Side-chain swaps in a nanobody against a Bacillota carrier protein-like domain

The starting design was a nanobody (VHH) of 118 residues, and it had no reliable modelled position on its target, a putative Se/S carrier protein-like domain-containing protein from Bacillota.

Target sequence, possibly one domain of the protein: MTKRMDRTKQPQLIITFPTTTAAMAMEAACGAEWGRLIPIPREISGSCGLAWCAEPQWEDALLRVMEKNNIQYQEKRILLLY

Starting nanobody: EVQLVESGGGLVQAGGSLRLSCAASGSILSDFSNRWYRQAPGKQRELVASIRRGGKTGYVDSVKGRFTISRDNAENTLYLQMNSLKPEDTAVYYCWDVEVGPSIKDYWGQGTQVTVSS

Co-folded model of the target and the binder:
Amino acid sequence: MTKRMDRTKQPQLIITFPTTTAAMAMEAACGAEWGRLIPIPREISGSCGLAWCAEPQWEDALLRVMEKNNIQYQEKRILLLY
Amino acid sequence: EVQLVESGGGLVQAGGSLRLSCAASGSILSDFSNRWYRQAPGKQRELVASIRRGGKTGYVDSVKGRFTISRDNAENTLYLQMNSLKPEDTAVYYCWDVEVGPSIKDYWGQGTQVTVSS
């Protein structure tokens, strides 16, 4: 069984939060289908320990969910991740 | 309550074309993202094509160059133009819509059968 495959990094939308409370609110509003909480990537400095990771195509939808729930974010960035 | 209704499926010979339509019953298709999925017998449902806000499209490799997803906002209808059909395209095709408010909620159609004979 092949354990390794050729994979390319894919663009991922990373949204960071000022507090763990905001990160948890994001997960509650979006569930597992529209992204996931991850440990903040090391490419992003100075942030709290959690970030939302999602497909970039969902950026506008995710920003609207945050607006409707009054969820503050700190930074959003596209990173290439496996 | 959103109901999505697909139409345009049927039996077609290999090399032929079909255009699938998806209309929302009792409401309006959202403009965030729409997708077509398909499920062949004995297989898991797979993404076929997507169109996002701004008109950007995406396709699974097996249909690139043959299928075209589009949306007509005036008619509130999502389309899938399928050209150069192959027997491997035989499946039930489902449309998909997403509504974004305080949460994100997706909707599935009931499906339309596409059968491609050799």

Structures and outcomes alike were computed rather than measured, with each effect judged by comparing how favorable the predicted interfaces were. Numbering runs sequentially along each chain and follows no antibody scheme. Swaps always refer to the nanobody, and each variant was made from and compared with the baseline, the best design up to that point.

The first variant, R35G/V100I/I104V, removed a long cationic side chain from CDR1, added a carbon at one CDR3 position and took one from another. With the baseline unplaced, none of the old residues had a known partner. Predicted affinity decreased. The variant was also unplaced, so no contact could explain the loss.

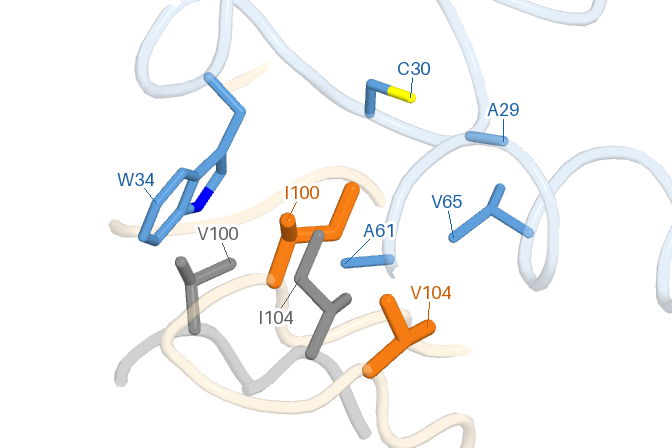
I104V and V100I near target A29, C30, W34, A61 and V65, with the old binder laid onto the new pose; old side chains are gray, new ones orange and target residues blue. In every panel, a dashed line is a polar contact in that particular model; the text follows the consensus of the predictions, so the two can differ.

R52S replaced a CDR2 arginine, whose contacts were likewise unknown, with a small hydroxyl side chain. This single swap lowered predicted affinity. The binding position stayed uncertain, but the result suggested that arginine's charge or reach was useful here.

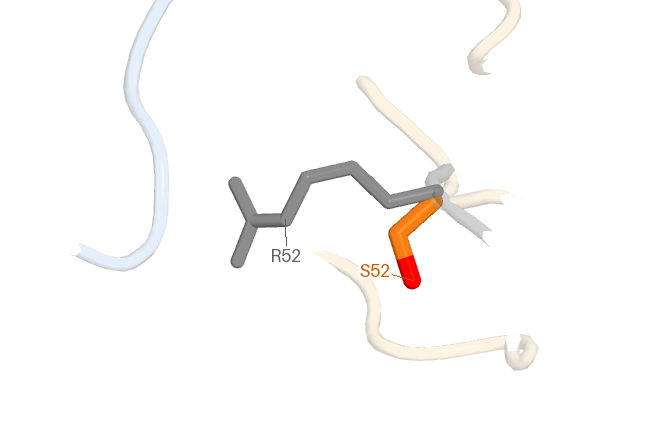
R52S, with the old binder laid onto the new pose and no target residue close enough to draw.

F32I/R35K made two changes in CDR1, trading an aromatic ring for a branched chain and arginine for lysine. Predicted affinity fell, and no clear pose emerged. Keeping a hydrophobic residue at 32 and a positive charge at 35 was not enough to match the baseline.

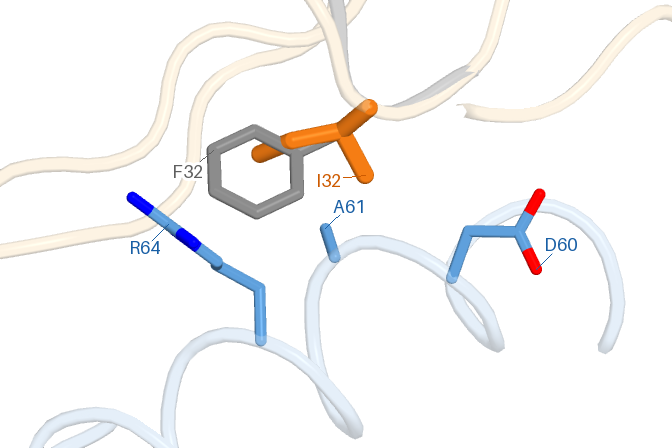
F32I near target D60, A61 and R64, with the old binder laid onto the new pose.

R52S/P102M/D106E paired the CDR2 serine with a flexible methionine and a longer acid in CDR3. The result was a decrease in predicted affinity, again without a dependable pose. R52S had been unfavorable alone, so little could be learned about its companions.

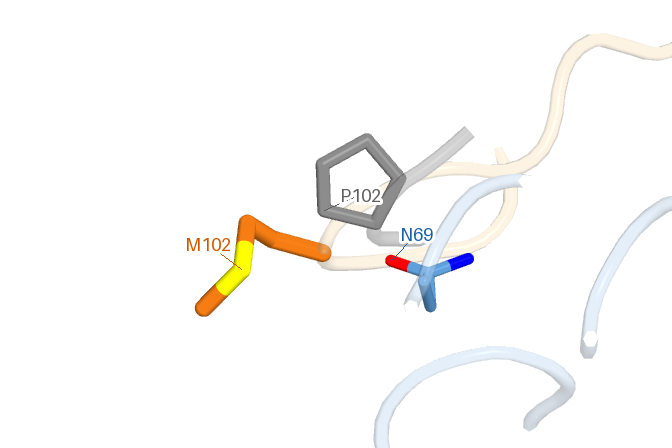
P102M near target N69, with the old binder laid onto the new pose.

G101D/I104P/D106N moved a negative charge within CDR3, removed a glycine and added a proline. Predicted affinity dropped. Losing glycine and gaining proline both restrict a backbone, which may have hindered the loop, though the model offered no trustworthy interface to check this against.

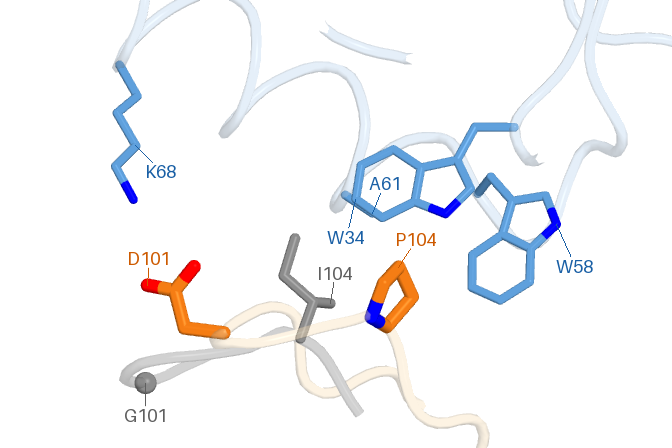
I104P and G101D near target W34, W58, A61 and K68, with the old binder laid onto the new pose.

V98P exchanged a valine near the start of CDR3 for proline. Here predicted affinity went down, and placement remained unresolved. Valine favors an extended strand, whereas proline lacks a backbone NH and can disrupt one, so the cost may have lain in the loop's own shape.

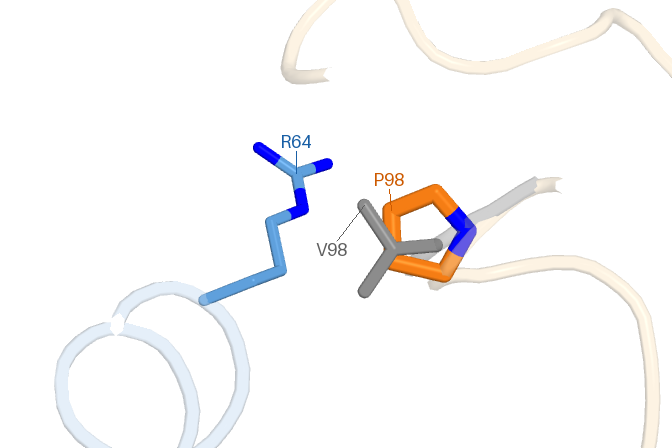
V98P near target R64, with the old binder laid onto the new pose.

S33Y/S103W put large aromatic rings in place of serines in CDR1 and CDR3. The pair decreased predicted affinity. Rings can bury much surface when there is room for them, but these did not give the nanobody a definite site.

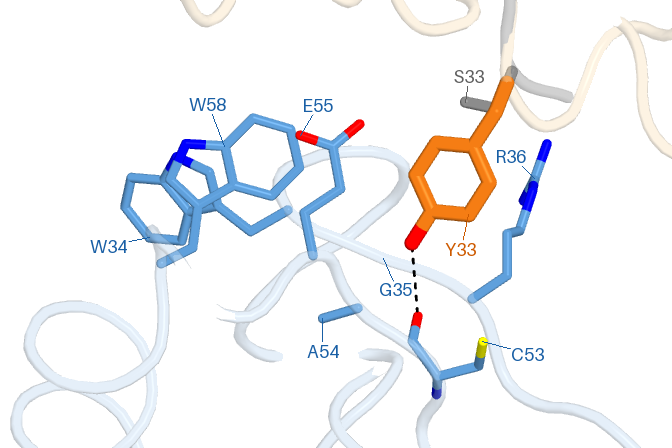
S33Y near target W34, R36, E55 and W58, with the old binder laid onto the new pose.

W96H replaced the tryptophan at the base of CDR3 with a smaller, more polar ring. Predicted affinity declined. No contacts could be assigned, although the isolated swap hinted that tryptophan's broad hydrophobic face mattered, either to the nanobody's fold or to the interface.

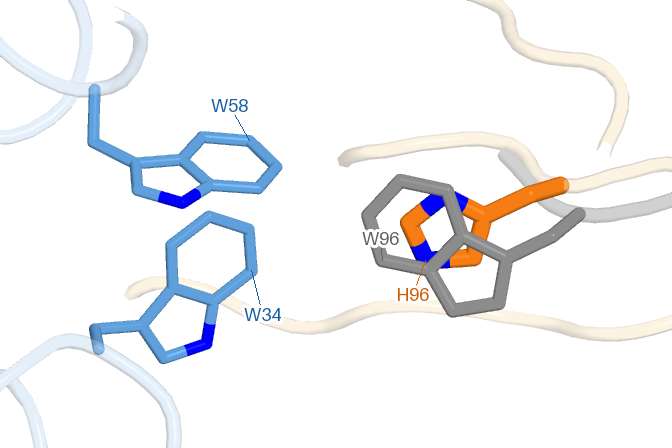
W96H near target W34 and W58.

R52T/G101F/I104Y shortened and neutralized the CDR2 arginine while adding two aromatics to CDR3. This variant had lower predicted affinity and an uncertain pose. The three effects could not be separated.

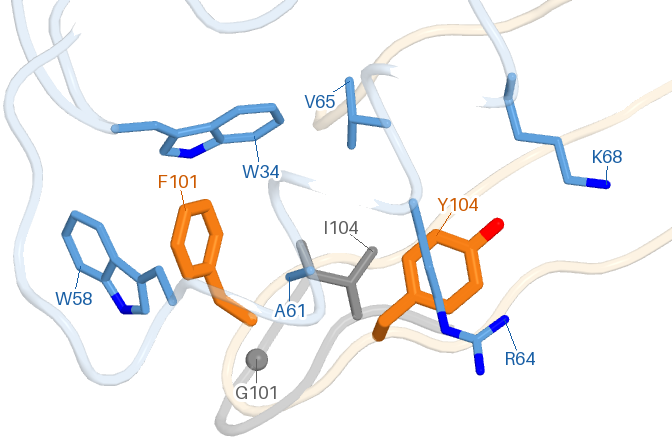
I104Y and G101F near target W34, W58, A61, R64, V65 and K68, with the old binder laid onto the new pose.

P102I/I104L removed the CDR3 proline and changed the branching at 104, leaving both positions aliphatic. Predicted affinity was essentially unchanged, and the starting design remained the baseline. With still no firm pose, the swaps could have been individually neutral or could have offset each other.

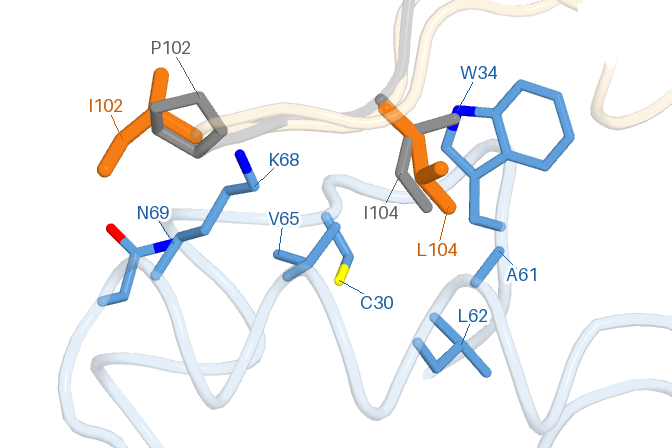
I104L and P102I near target C30, W34, A61, L62, V65, K68 and N69.

S33A/R52K/V100P removed a hydroxyl from CDR1, kept the CDR2 charge as lysine and introduced proline into CDR3. A decrease in predicted affinity followed. With three changes and no settled placement, this did not show whether lysine could stand in for R52.

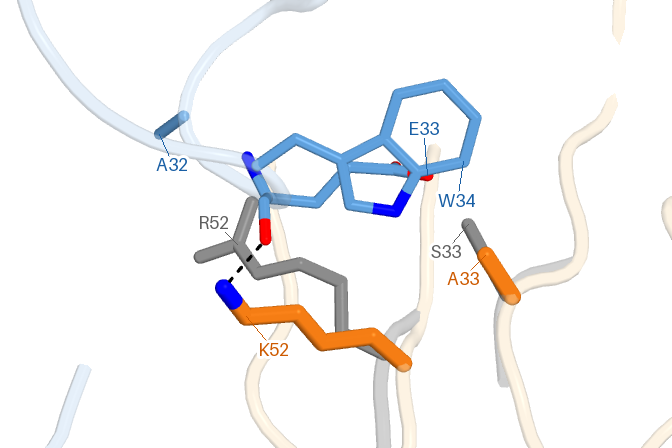
R52K and S33A near target A32, E33 and W34, with the old binder laid onto the new pose.

R35Y/R52M replaced arginines in CDR1 and CDR2 with sizeable uncharged residues. Predicted affinity decreased, and the pose stayed ambiguous. Bulk alone seemed a poor substitute for at least one of these arginines.

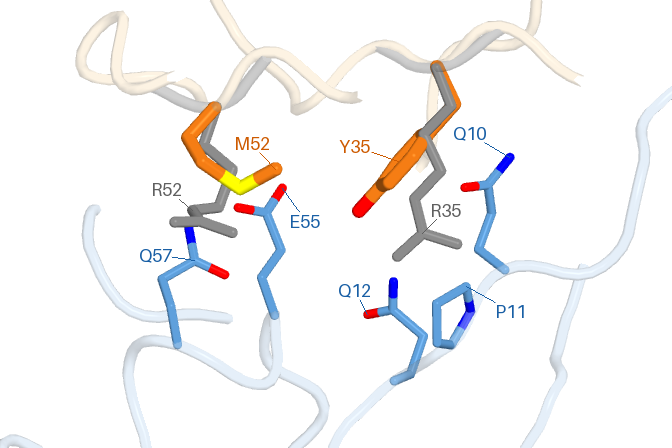
R35Y and R52M near target Q10, P11, Q12, E55 and Q57, with the old binder laid onto the new pose.

V100I/S103Y enlarged two CDR3 side chains. The model gave a lower predicted affinity and no secure pose. Both variants with an aromatic at 103 had now lost ground, as had both with isoleucine at 100, but neither change had been tested alone.

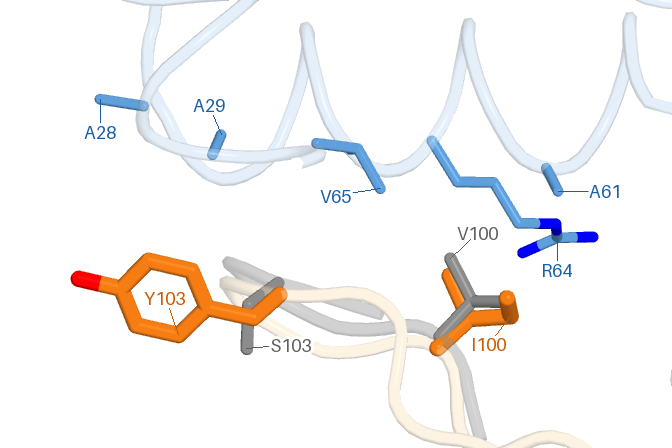
V100I and S103Y near target A28, A29, A61, R64 and V65.

R52T/R53S/D106E took two adjacent positive charges from CDR2 and lengthened the CDR3 acid. Predicted affinity fell. There were no reliable contacts to interpret, but the result fitted a pattern in which every variant lacking R52 had fared worse.

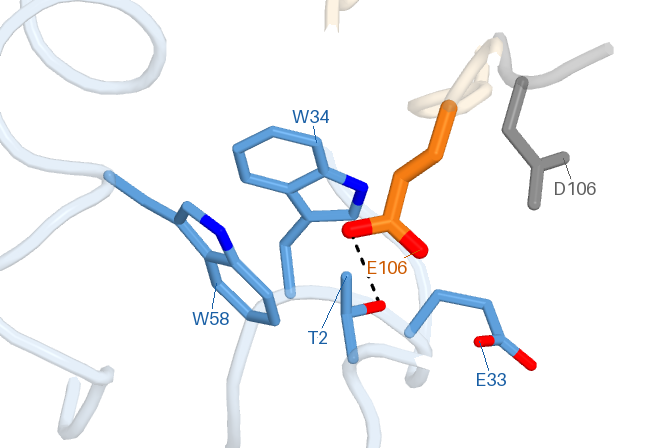
D106E near target T2, E33, W34 and W58.

S33V/D106N made a CDR1 position hydrophobic and turned the CDR3 aspartate into a neutral amide. Together they reduced predicted affinity. The nanobody remained unplaced, leaving it open which swap was responsible.

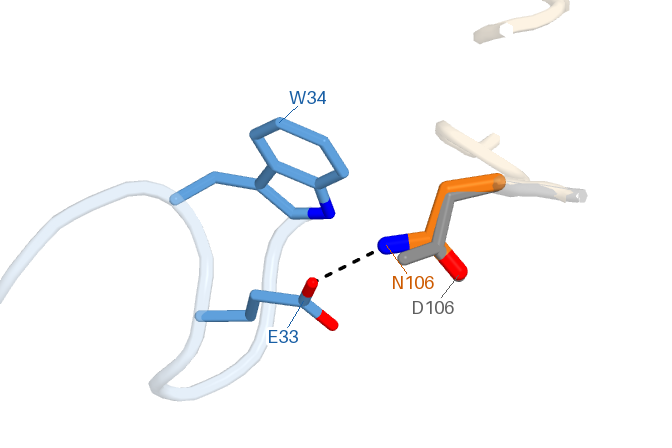
D106N near target E33 and W34.

D31E/P102L lengthened a CDR1 acid and replaced the CDR3 proline with leucine. Neither old residue had an established contact. Predicted affinity increased, the nanobody took up a well-defined pose, and this variant became the baseline. L102 lay against target K68, and its backbone formed a hydrogen bond with target N69, while E31 had no consistent partner.

Leucine can pack along the hydrocarbon part of a lysine, and removing proline frees the backbone and restores its NH. That made P102L the likelier contributor, although it was not isolated. Isoleucine and methionine at 102 had brought no gain in other combinations, so simply removing proline was not a sufficient explanation.

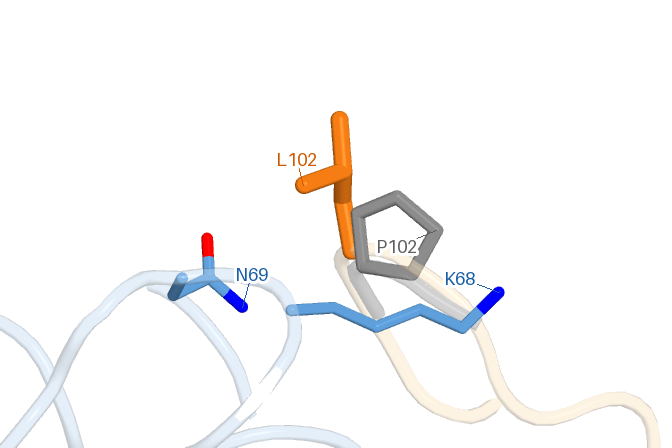
P102L near target K68 and N69.

D106S, made on this new baseline, changed a CDR3 aspartate that rested on target W34 and sat close to the like charge of target E33. Predicted affinity rose, and the swap was carried forward. S106 kept the contact with W34, while elsewhere the nanobody's R52 lost its packing against target Q57.

The likely benefit was relief of repulsion between two acids at little cost in packing. Both earlier D106E variants had kept that charge. The D106N variants had removed it without a gain, but they carried other swaps and lacked a defined pose, so they were no clean test of the idea.

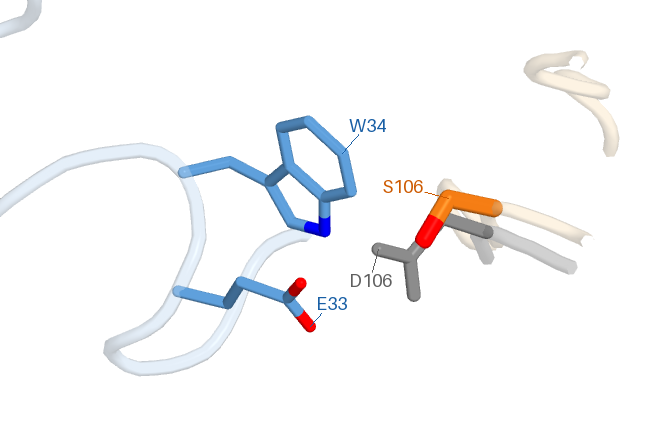
D106S near target E33 and W34.

G101D/I104V/K105E changed three CDR3 residues. G101 had only grazed target V65, K68 and N69, and K105 had made slight contact with target W34. I104 was deeply involved, packing against target W34, A61, L62 and V65 and hydrogen bonding to W34 through its backbone. Predicted affinity decreased sharply, the defined pose was lost, and the baseline stayed as it was.

Several causes were plausible. Valine would fill less of the hydrophobic patch around I104, aspartate could have denied the loop a conformation open to glycine, and E105 returned negative charge to the stretch near target E33. None could be blamed individually.

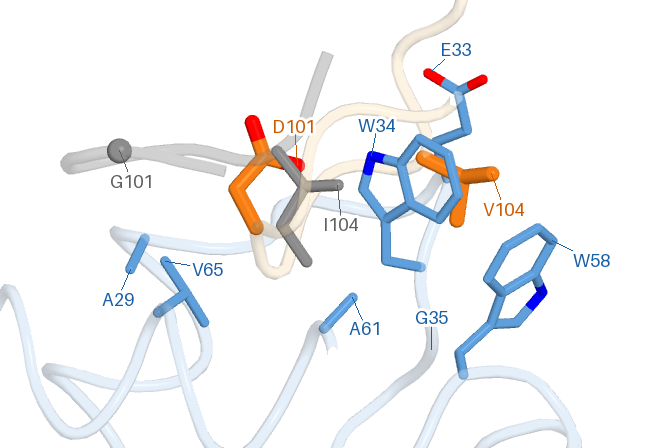
I104V and G101D near target A29, E33, W34, W58, A61 and V65, with the variant laid onto the earlier design's pose.

S30G/R53S/V98L touched all three CDRs. S30 had no lasting contact, R53 only brushed target D60, and V98 packed against target W34. Predicted affinity increased greatly, and all three swaps were kept. L98 now reached target W58 as well as W34, while G30 and S53 had no regular partners. The nanobody's R52 gained a salt bridge with target D60, and its E31 lost one that it had made in the baseline with target R64.

Leucine's extra reach probably let it bury more of the two tryptophans, and removing R53 may have left D60 more available to R52. R53S had earlier appeared in an unfavorable variant, but that one also lacked R52. These readings remained inferences, since the three swaps came together.

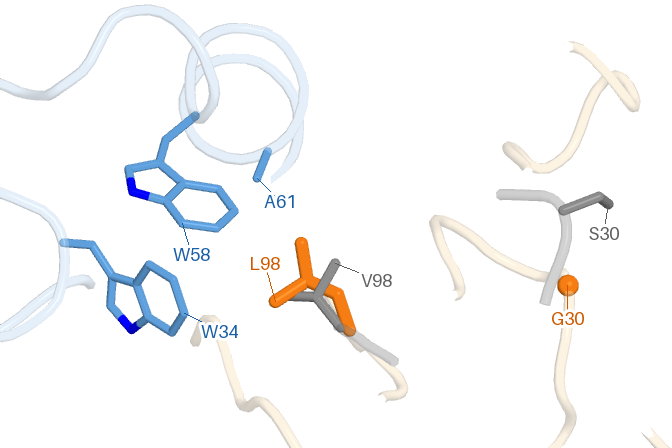
V98L and S30G near target W34, W58 and A61.

That variant was the best overall. It carried S30G/D31E/R53S/V98L/P102L/D106S, with a confidently modelled interface and a far higher predicted affinity than the start.

Final nanobody: EVQLVESGGGLVQAGGSLRLSCAASGSILGEFSNRWYRQAPGKQRELVASIRSGGKTGYVDSVKGRFTISRDNAENTLYLQMNSLKPEDTAVYYCWDLEVGLSIKSYWGQGTQVTVSS

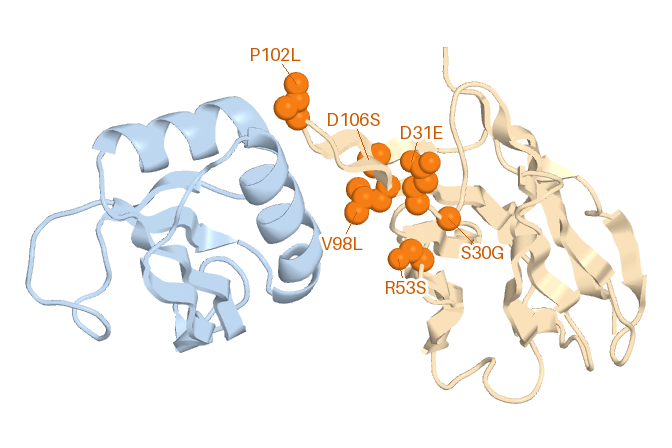
The whole final complex, with the target pale blue, the binder pale orange and side chains that differ from the start as orange spheres.

The predictions favor a binder that covers the target's helix from Q57 to N69 together with the neighboring loop residue W34, chiefly through hydrophobic side chains in CDR3. On the nanobody, I104 filled the patch formed by target W34, A61, L62 and V65, L98 spanned target W34 and W58, and W96 also met W58. V100 lay on target A61, R64 and V65, and the ring of F32 covered target D60, A61 and R64. The modelled site thus suits aliphatic residues at 98, 100 and 104 and aromatics at 32 and 96, with leucine at 102 against target K68.

Around this core, the predictions favor arginine at 52 to pair with target D60, arginine at 35 to hydrogen bond with target Q57 and pack on W58, and a small neutral residue such as serine at 106 beside target E33 and W34. The backbone matters too, since positions 102 and 104 made main-chain hydrogen bonds to target N69 and W34.

The clearest things to avoid, each supported by a single-swap comparison, are aspartate at 106, serine at 52, histidine at 96 and proline at 98. More tentatively, the predictions argue against new prolines elsewhere in CDR3, acids at 101 and 105, aromatics at 103 and a shorter side chain at 104, all of which were tried only in combination.